# Side-chain replacements in a minibinder for a Fis-like protein

The starting design is a 76-residue helical minibinder that rests its first and third helices against a putative Fis-like DNA-binding protein from a Porticoccaceae bacterium. All structures and outcomes here are computed predictions, not experimental measurements.

Target sequence: MTADDIKVLDKKDINSYLTTPDYVPPAQQPTKDTQHSLRVSVADAMQRYFDDLDGQSTVNLYDLVLAEVEAPLLTAVMAYTRQNQSKASEILGLNRGTLRKKLKQYDLL

Starting binder: QSEEERIKFLQILLAFLRAFRDMAEEEGNELARRIFQRLVEVIERAIREGMSRKEISEAMAKAILEVLEEDEARRQ

This is the structural model for those sequences.
């Protein structure tokens, strides 16, 4: 467990994860203070998490957070569409291939 | 230790959900704002009451489904 684990996650890479499909690009934000506060809040929370780790690997923190939200989201949207993947992909803003891959990943097929 | 790590992870998740809710509000996306607000409430409860991971996931899915169904009824 060496420096290679550190390269998996850093503050700058964490901030880039705020550009998920549901995230508004910074150039379209009506205020810069809102965008700054969002990135600072996420970065601060991640920094506190890393500071509390006792030298353990922090790989996949982004994936862990995403999975905690993404799995129940996919579950709900699939239930709402009565298992209609085309409609679910429209609601989620994902292409069908991406949606199907995620459904398999979370064992929702 | 494990409980402490769990609470800190839930606090990170809560920060993400609040940020996404605030973005949705700023964009005027009322459906997304309502979804993220309900998820914020689930995670706040999970921290307060010590909900299991399975209970949290089920509560989040239920909350999202309820918002989607409420939104459909409003659009009639």
């Amino acid at each position: 467990m060496t420096a290679d684990d550190i390269k998996v996650l850093d503050k700058k890479d964490i901030n880039s994860y705020l550009t998920t499909p549901d995230y508004v690009p910074p150039a379209q934000q009506p205020t810069k203070d809102t965008q700054h506060s969002l990135r600072v809040s996420v970065a601060d929370a991640m920094q506190r998490y890393f500071d509390d780790l006792d030298g353990q690997s922090t790989v996949n923190l982004y994936d862990l957070v995403l999975a905690e939200v993404e799995a129940p989201l996919l579950t709900a949207v699939m239930a709402y569409t009565r298992q209609n993947q085309s409609k679910a992909s429209e609601i989620l803003g994902l292409n069908r291939g991406t949606l199907r891959k995620k459904l398999k990943q979370y064992d929702l097929l | 230790q494990s409980e402490e790590e769990r609470i800190k992870f839930l606090q990170i998740l809560l920060a993400f959900l609040r940020a996404f809710r605030d973005m949705a509000e700023e964009e005027g996306n009322e459906l997304a704002r309502r979804i993220f607000q309900r998820l914020v409430e689930v995670i706040e409860r999970a921290i307060r009451e010590g909900m299991s991971r399975k209970e949290i996931s089920e509560a989040m899915a239920k909350a999202i489904l309820e918002v989607l169904e409420e939104d459909e009824a409003r659009r009639q």

On binder helix 1, Phe9, Ile12 and Phe16 cover a largely hydrophobic target surface that includes Val42, Met46, Tyr49 and Val65. On helix 3, Met60, Ala61, Ile64, Leu65 and Leu68 follow the target from Pro72 to Tyr80. Binder Lys8 and Arg53 form salt bridges with target Asp52 and Glu68, respectively.

Each mutant is built from, and compared with, the baseline: the best design so far.

## p.Leu17Arg

Q: Is the target predicted to be held more firmly with p.Leu17Arg?

A: No, less firmly. Leu17 on binder helix 1 only grazes target Val69, yet the mutant has no reliable pose. A charge may be unwelcome so near a hydrophobic surface.

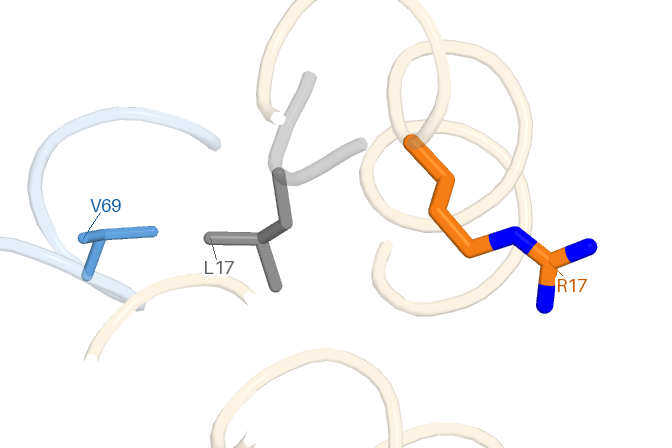
p.Leu17Arg overlaid on the baseline pose near target Val69, with the old side chain gray, the new one orange and target residues blue. In every panel, a dashed line is a polar contact in that particular model; the description keeps to bonds found in a majority of the models.

## p.Ile64Trp

Q: Does p.Ile64Trp leave predicted binding unchanged?

A: No, binding goes down. Ile64 on binder helix 3 fits against target Leu73 and Ala76. With tryptophan the docking becomes uncertain, perhaps because its rings are too bulky.

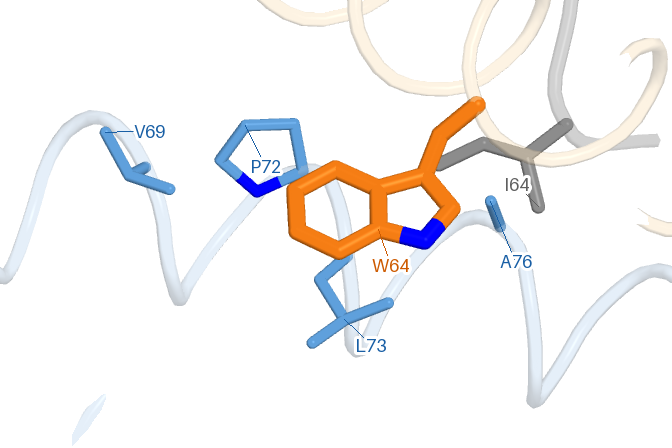
p.Ile64Trp with target Val69, Pro72, Leu73 and Ala76.

## p.Ala19Gly

Q: What does p.Ala19Gly do to predicted affinity?

A: Raises it, making this the baseline. Ala19 on binder helix 1 rests on target Leu38, whereas glycine hardly reaches it, and the pose shifts. Losing the methyl group may let the binder settle better, though the contacts alone don't explain the gain.

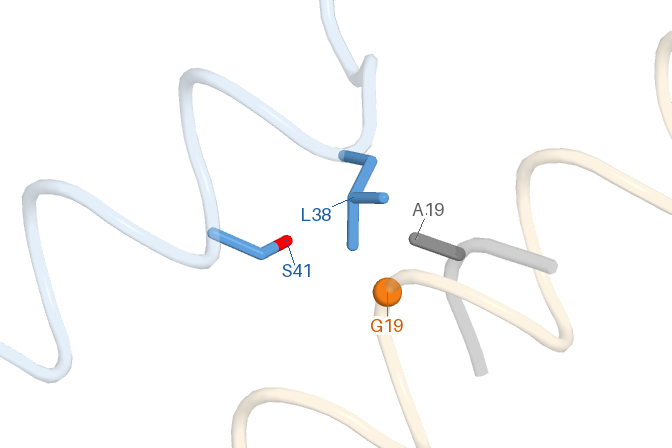
p.Ala19Gly beside target Leu38 and Ser41.

## p.Lys8Glu + p.Phe20Ile

Q: What happens to modelled affinity with p.Lys8Glu + p.Phe20Ile?

A: It falls. On binder helix 1, Lys8 lies against target Asp52 and Phe20 brushes target Ile14. The mutant cannot be placed confidently. Repulsion between glutamate and aspartate is plausible, but either replacement could be responsible.

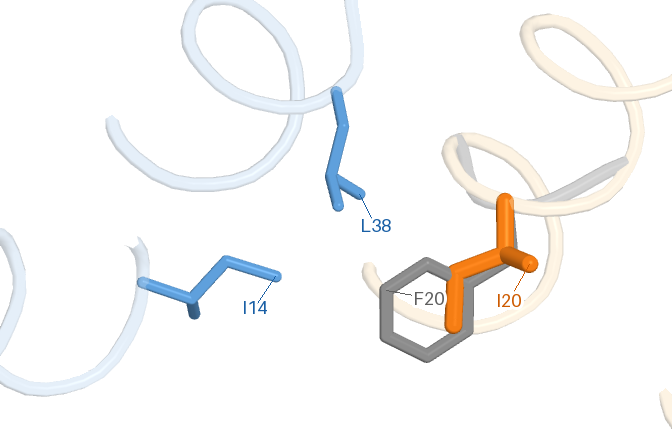
p.Phe20Ile overlaid on the baseline pose, near target Ile14 and Leu38.

## p.Ala61Ser + p.Glu69Pro

Q: Can you predict how p.Ala61Ser + p.Glu69Pro affects complex formation?

A: It is predicted to be disfavoured. Binder Ala61 meets target Pro72 and Thr75, and binder Glu69 meets target Tyr80. No dependable pose remains. Proline may distort helix 3, or serine may be too polar for its spot.

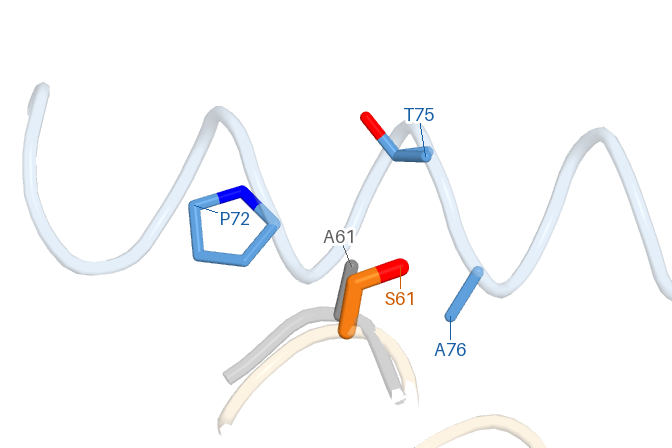
p.Ala61Ser with target Pro72, Thr75 and Ala76.

## p.Arg53Leu

Q: Would you expect a firmer hold on the target with p.Arg53Leu?

A: No, the predicted hold is weaker. Arg53 on binder helix 3 pairs with target Glu68. Leucine cannot form that salt bridge, which may be why the binder's placement becomes doubtful.

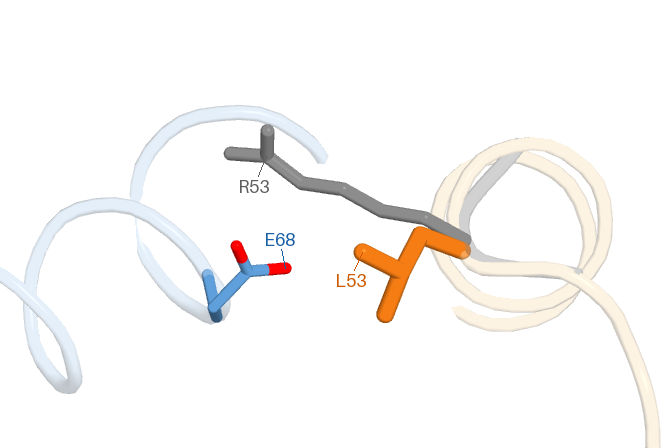
p.Arg53Leu overlaid on the baseline pose, beside target Glu68.

## p.Phe9Arg + p.Phe20Met

Q: Does p.Phe9Arg + p.Phe20Met leave computed binding unchanged?

A: Yes, roughly, so the baseline stays. Binder Phe9 covers target Leu64, Val65 and Glu68, while arginine only skims Leu64. Binder Met20 finds no steady partner. The pose shifts, and the contacts don't explain why the lost packing costs so little.

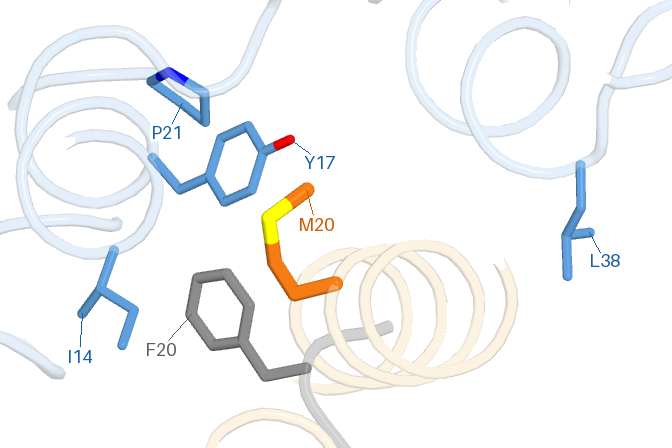
p.Phe20Met with target Ile14, Tyr17, Pro21 and Leu38.

## p.Leu65Glu

Q: What does p.Leu65Glu do to expected affinity?

A: Lowers it. Leu65 on binder helix 3 lies against target Ala79 and Tyr80. Glutamate leaves the docking unresolved, probably because a carboxylate suits that nonpolar contact poorly.

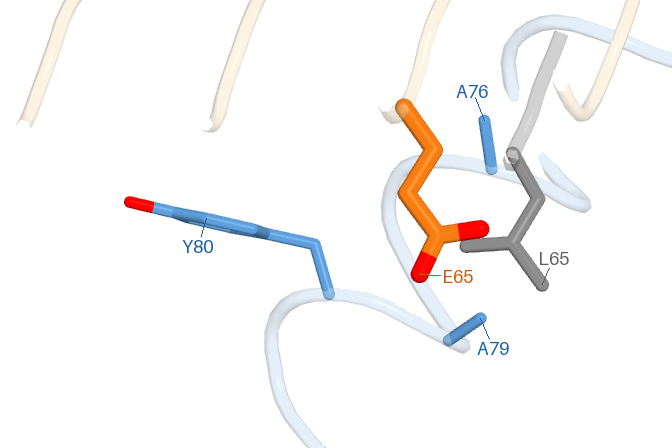
p.Leu65Glu facing target Ala76, Ala79 and Tyr80.

## p.Phe9Leu + p.Leu65Phe

Q: What happens to predicted affinity when p.Phe9Leu + p.Leu65Phe is introduced?

A: It falls. The binder loses a ring beside target Leu64 and Val65, gains one beside target Tyr80, and has no convincing pose. Both positions stay hydrophobic, so shape seems to matter for at least one.

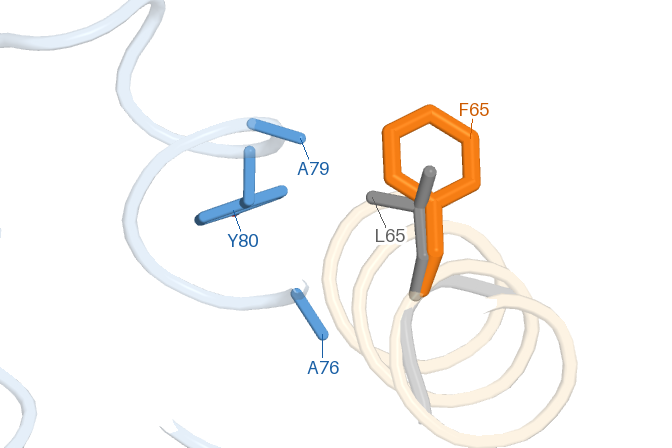
p.Leu65Phe overlaid on the baseline pose, near target Ala76, Ala79 and Tyr80.

## p.Phe20Met + p.Met60Leu

Q: What is your prediction for complex formation with p.Phe20Met + p.Met60Leu?

A: It is predicted to be disfavoured. Binder Met60 nestles against target Val69 and Pro72, and the mutant's placement is uncertain. Since p.Phe20Met also appears in a neutral pair, suspicion leans toward the branched leucine, though neither replacement is isolated.

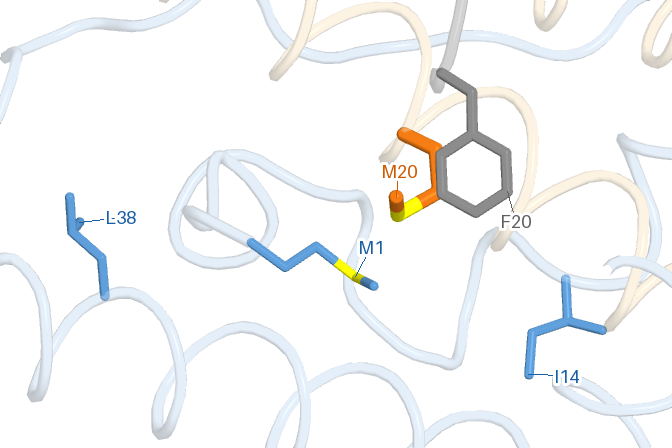
p.Phe20Met with target Met1, Ile14 and Leu38.

## p.Phe20Trp + p.Ala32Phe

Q: I'm curious: does p.Phe20Trp + p.Ala32Phe give a firmer modelled hold?

A: Yes, far firmer, and it becomes the baseline. Where binder Phe20 only brushes target Ile14, Trp20 presses against target Tyr17 and Leu18 and hydrogen-bonds to the Tyr17 backbone. On binder helix 2, Ala32 has no stable contact, but Phe32 reaches target Asp13, Ile14 and Tyr17.

The pose shifts, and helix 1 gains packing on target Met46, Leu61 and Tyr62. Together the rings appear to recruit the target's N-terminal region, with tryptophan offering an NH that phenylalanine lacks.

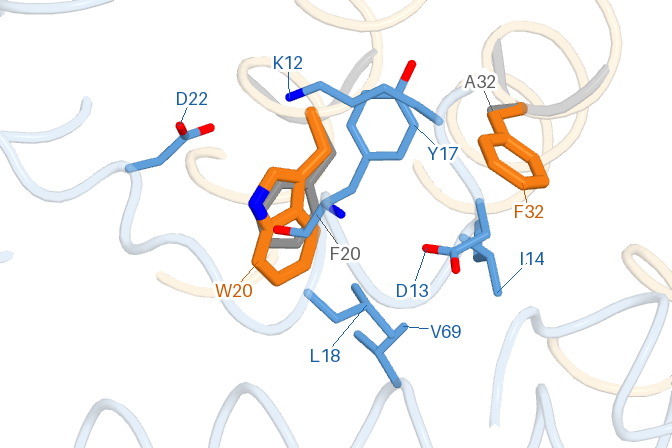
p.Phe20Trp + p.Ala32Phe near target Asp13, Ile14, Tyr17 and Leu18, with the old binder overlaid on the new pose.

## p.Asp22His

Q: Does p.Asp22His leave predicted binding unchanged?

A: Yes, essentially, and it is not kept. Neither side chain at this helix 1 position steadily touches the target. The pose shifts and binder Glu27 loses its salt bridge to target Lys12, apparently at little cost.

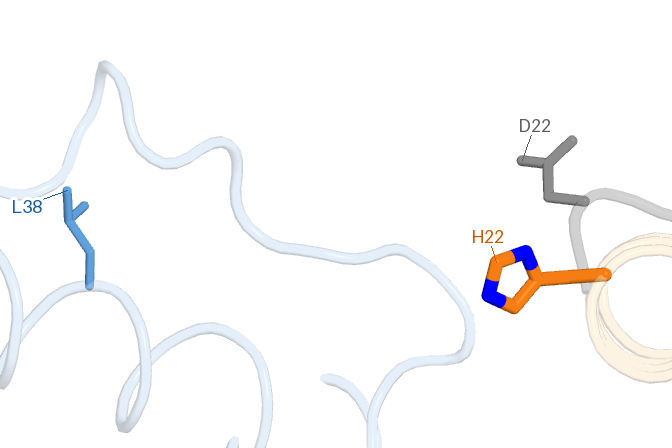
p.Asp22His with target Leu38.

## p.Glu72Ile

Q: What does p.Glu72Ile do to computed affinity?

A: Lowers it sharply. Glu72 on binder helix 3 both touches and hydrogen-bonds to target Tyr80. Isoleucine keeps only the packing, suggesting that the polar bond matters, although contacts with target Met46 and Asp13 also slip.

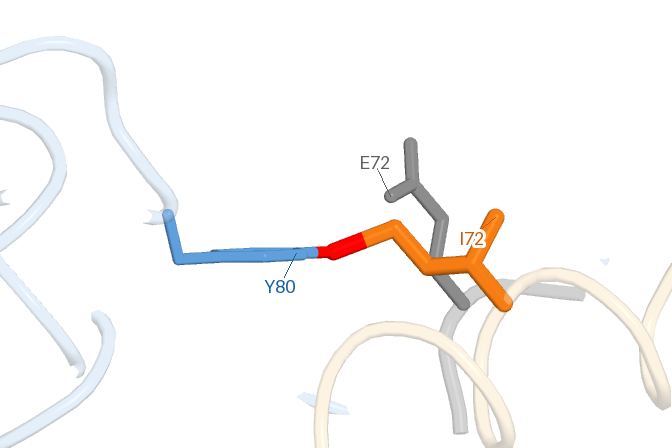
p.Glu72Ile beside target Tyr80.

## p.Leu13Phe + p.Trp20Met

Q: What happens to modelled affinity with p.Leu13Phe + p.Trp20Met?

A: It falls steeply, and no trustworthy pose emerges. Methionine cannot reproduce binder Trp20's hydrogen bond to target Tyr17. Binder Leu13 skims target Val65, Glu68 and Val69, where phenylalanine might crowd the interface. Either could contribute.

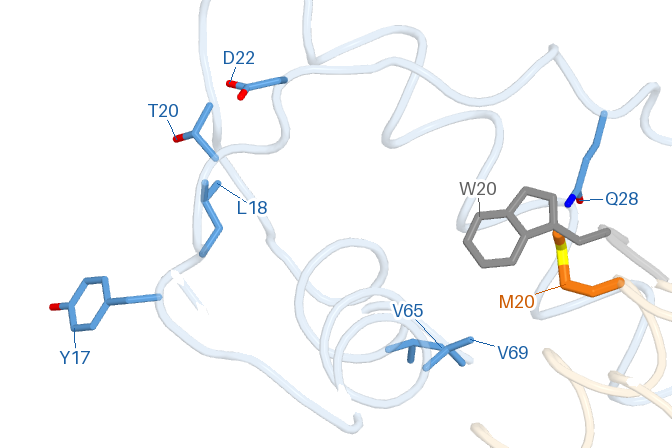
p.Trp20Met with target residues including Tyr17, Leu18 and Val69.

## p.Lys8Arg + p.Ala61Ile

Q: Can you predict the effect of p.Lys8Arg + p.Ala61Ile on complex formation?

A: It is predicted to be favoured, and both replacements join the baseline. Binder Lys8 by now only grazes target Arg48, whereas Arg8 forms a salt bridge with target Asp52. Binder Ile61 keeps alanine's contacts with target Pro72 and Thr75 and adds Ala76. Charge pairing, fuller packing or both may explain the gain.

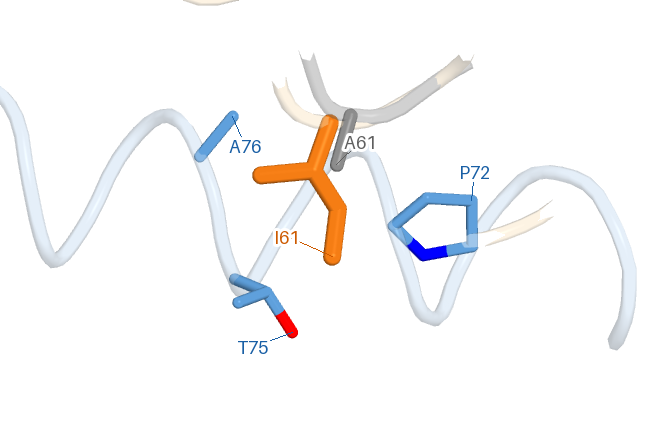
p.Ala61Ile with target Pro72, Thr75 and Ala76.

## p.Glu26Trp + p.Phe36Ile

Q: Is the target expected to be bound more firmly with p.Glu26Trp + p.Phe36Ile?

A: No, far less firmly. Binder Glu26 scarcely reaches target Gln35, while Phe36 on helix 2 sits against target Ile14, Tyr17 and Leu18. Neither new residue holds a contact, the pose moves, and binder Trp20 lets go of Tyr17. The lost ring is a plausible but unproven cause.

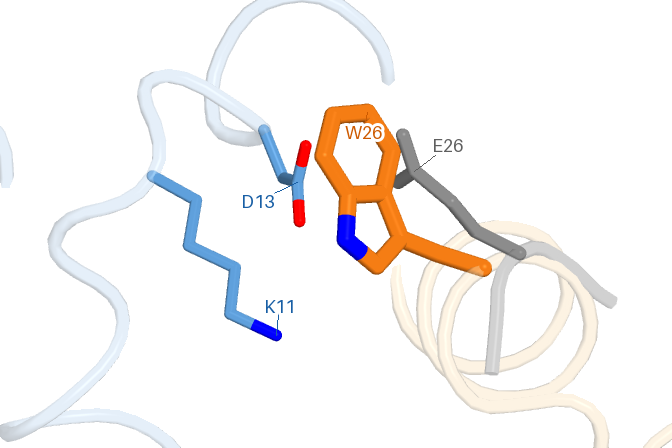
p.Glu26Trp near target Lys11 and Asp13, with the old binder overlaid on the new pose.

## p.Phe16Leu + p.Glu27Trp

Q: Does p.Phe16Leu + p.Glu27Trp leave predicted binding unchanged?

A: No, binding goes down a long way. Binder Phe16 sits among target Pro21, Val42, Met46, Tyr62 and Val65, while leucine merely brushes Val65. Binder position 27 trades its salt bridge with target Lys12 for packing on Gln28. The pose shifts and binder Trp20 loses target Tyr17. Leucine may underfill the pocket, but the two effects cannot be separated.

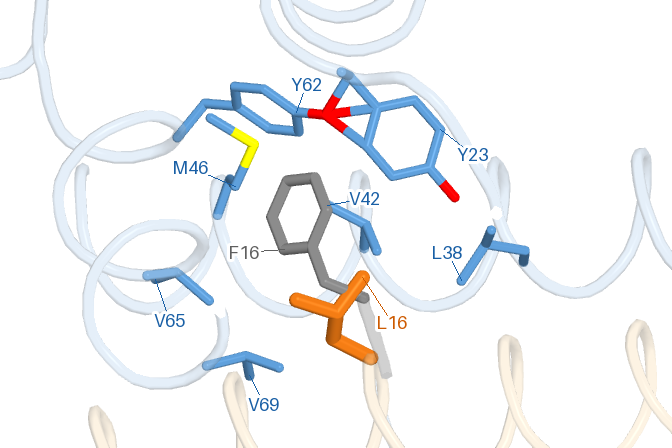
p.Phe16Leu with target residues including Val42, Met46, Tyr62 and Val65.

## p.Glu26Arg + p.Phe32Leu

Q: What does p.Glu26Arg + p.Phe32Leu do to expected affinity?

A: Lowers it. Binder Arg26 finds no lasting partner, and Leu32 keeps target Ile14 and Tyr17 but loses Leu92. Binder Trp20 also stops packing against Tyr17. The smaller side chain may loosen this cluster, though arginine could share the blame.

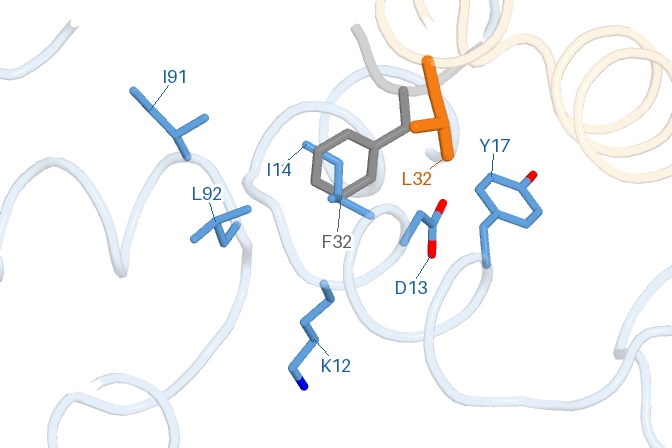
p.Phe32Leu with target residues including Ile14, Tyr17 and Leu92.

## The final design

The best design carries p.Lys8Arg + p.Ala19Gly + p.Phe20Trp + p.Ala32Phe + p.Ala61Ile. It is predicted to bind far better than the start, with a confidently modelled interface.

Final binder: QSEEERIRFLQILLAFLRGWRDMAEEEGNELFRRIFQRLVEVIERAIREGMSRKEISEAMIKAILEVLEEDEARRQ

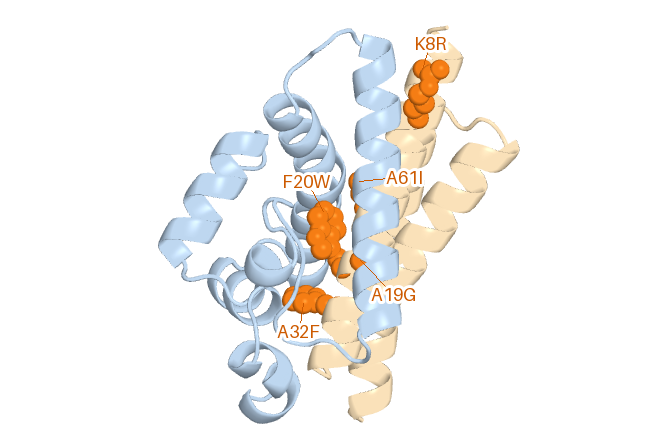
The final complex, with the target pale blue, the binder pale orange and the replaced side chains as orange spheres.

## What this target wants

The predictions favour aromatic binder residues at 20, 32 and 36, gathered around target Ile14, Tyr17 and Leu18, with tryptophan at 20 supplying a backbone hydrogen bond. They also favour binder Phe16 in the pocket around target Met46, and glycine at binder position 19. The evidence for the rings comes from paired replacements, so their individual shares are uncertain.

Along binder helix 3, the preferred side chains are nonpolar and moderate in size: Met60, Ile61, Ile64 and Leu65. Polar partners frame this packing, with binder Arg8, Arg53 and Glu72 meeting target Asp52, Glu68 and Tyr80, respectively.

In the binder, the predictions argue against arginine at 17, glutamate at 65, a bulky ring at 64, and hydrophobic replacements that remove the polar bonds at 53 or 72. More tentatively, they discourage proline in helix 3 and shrinking the aromatic side chains at 16, 20, 32 and 36.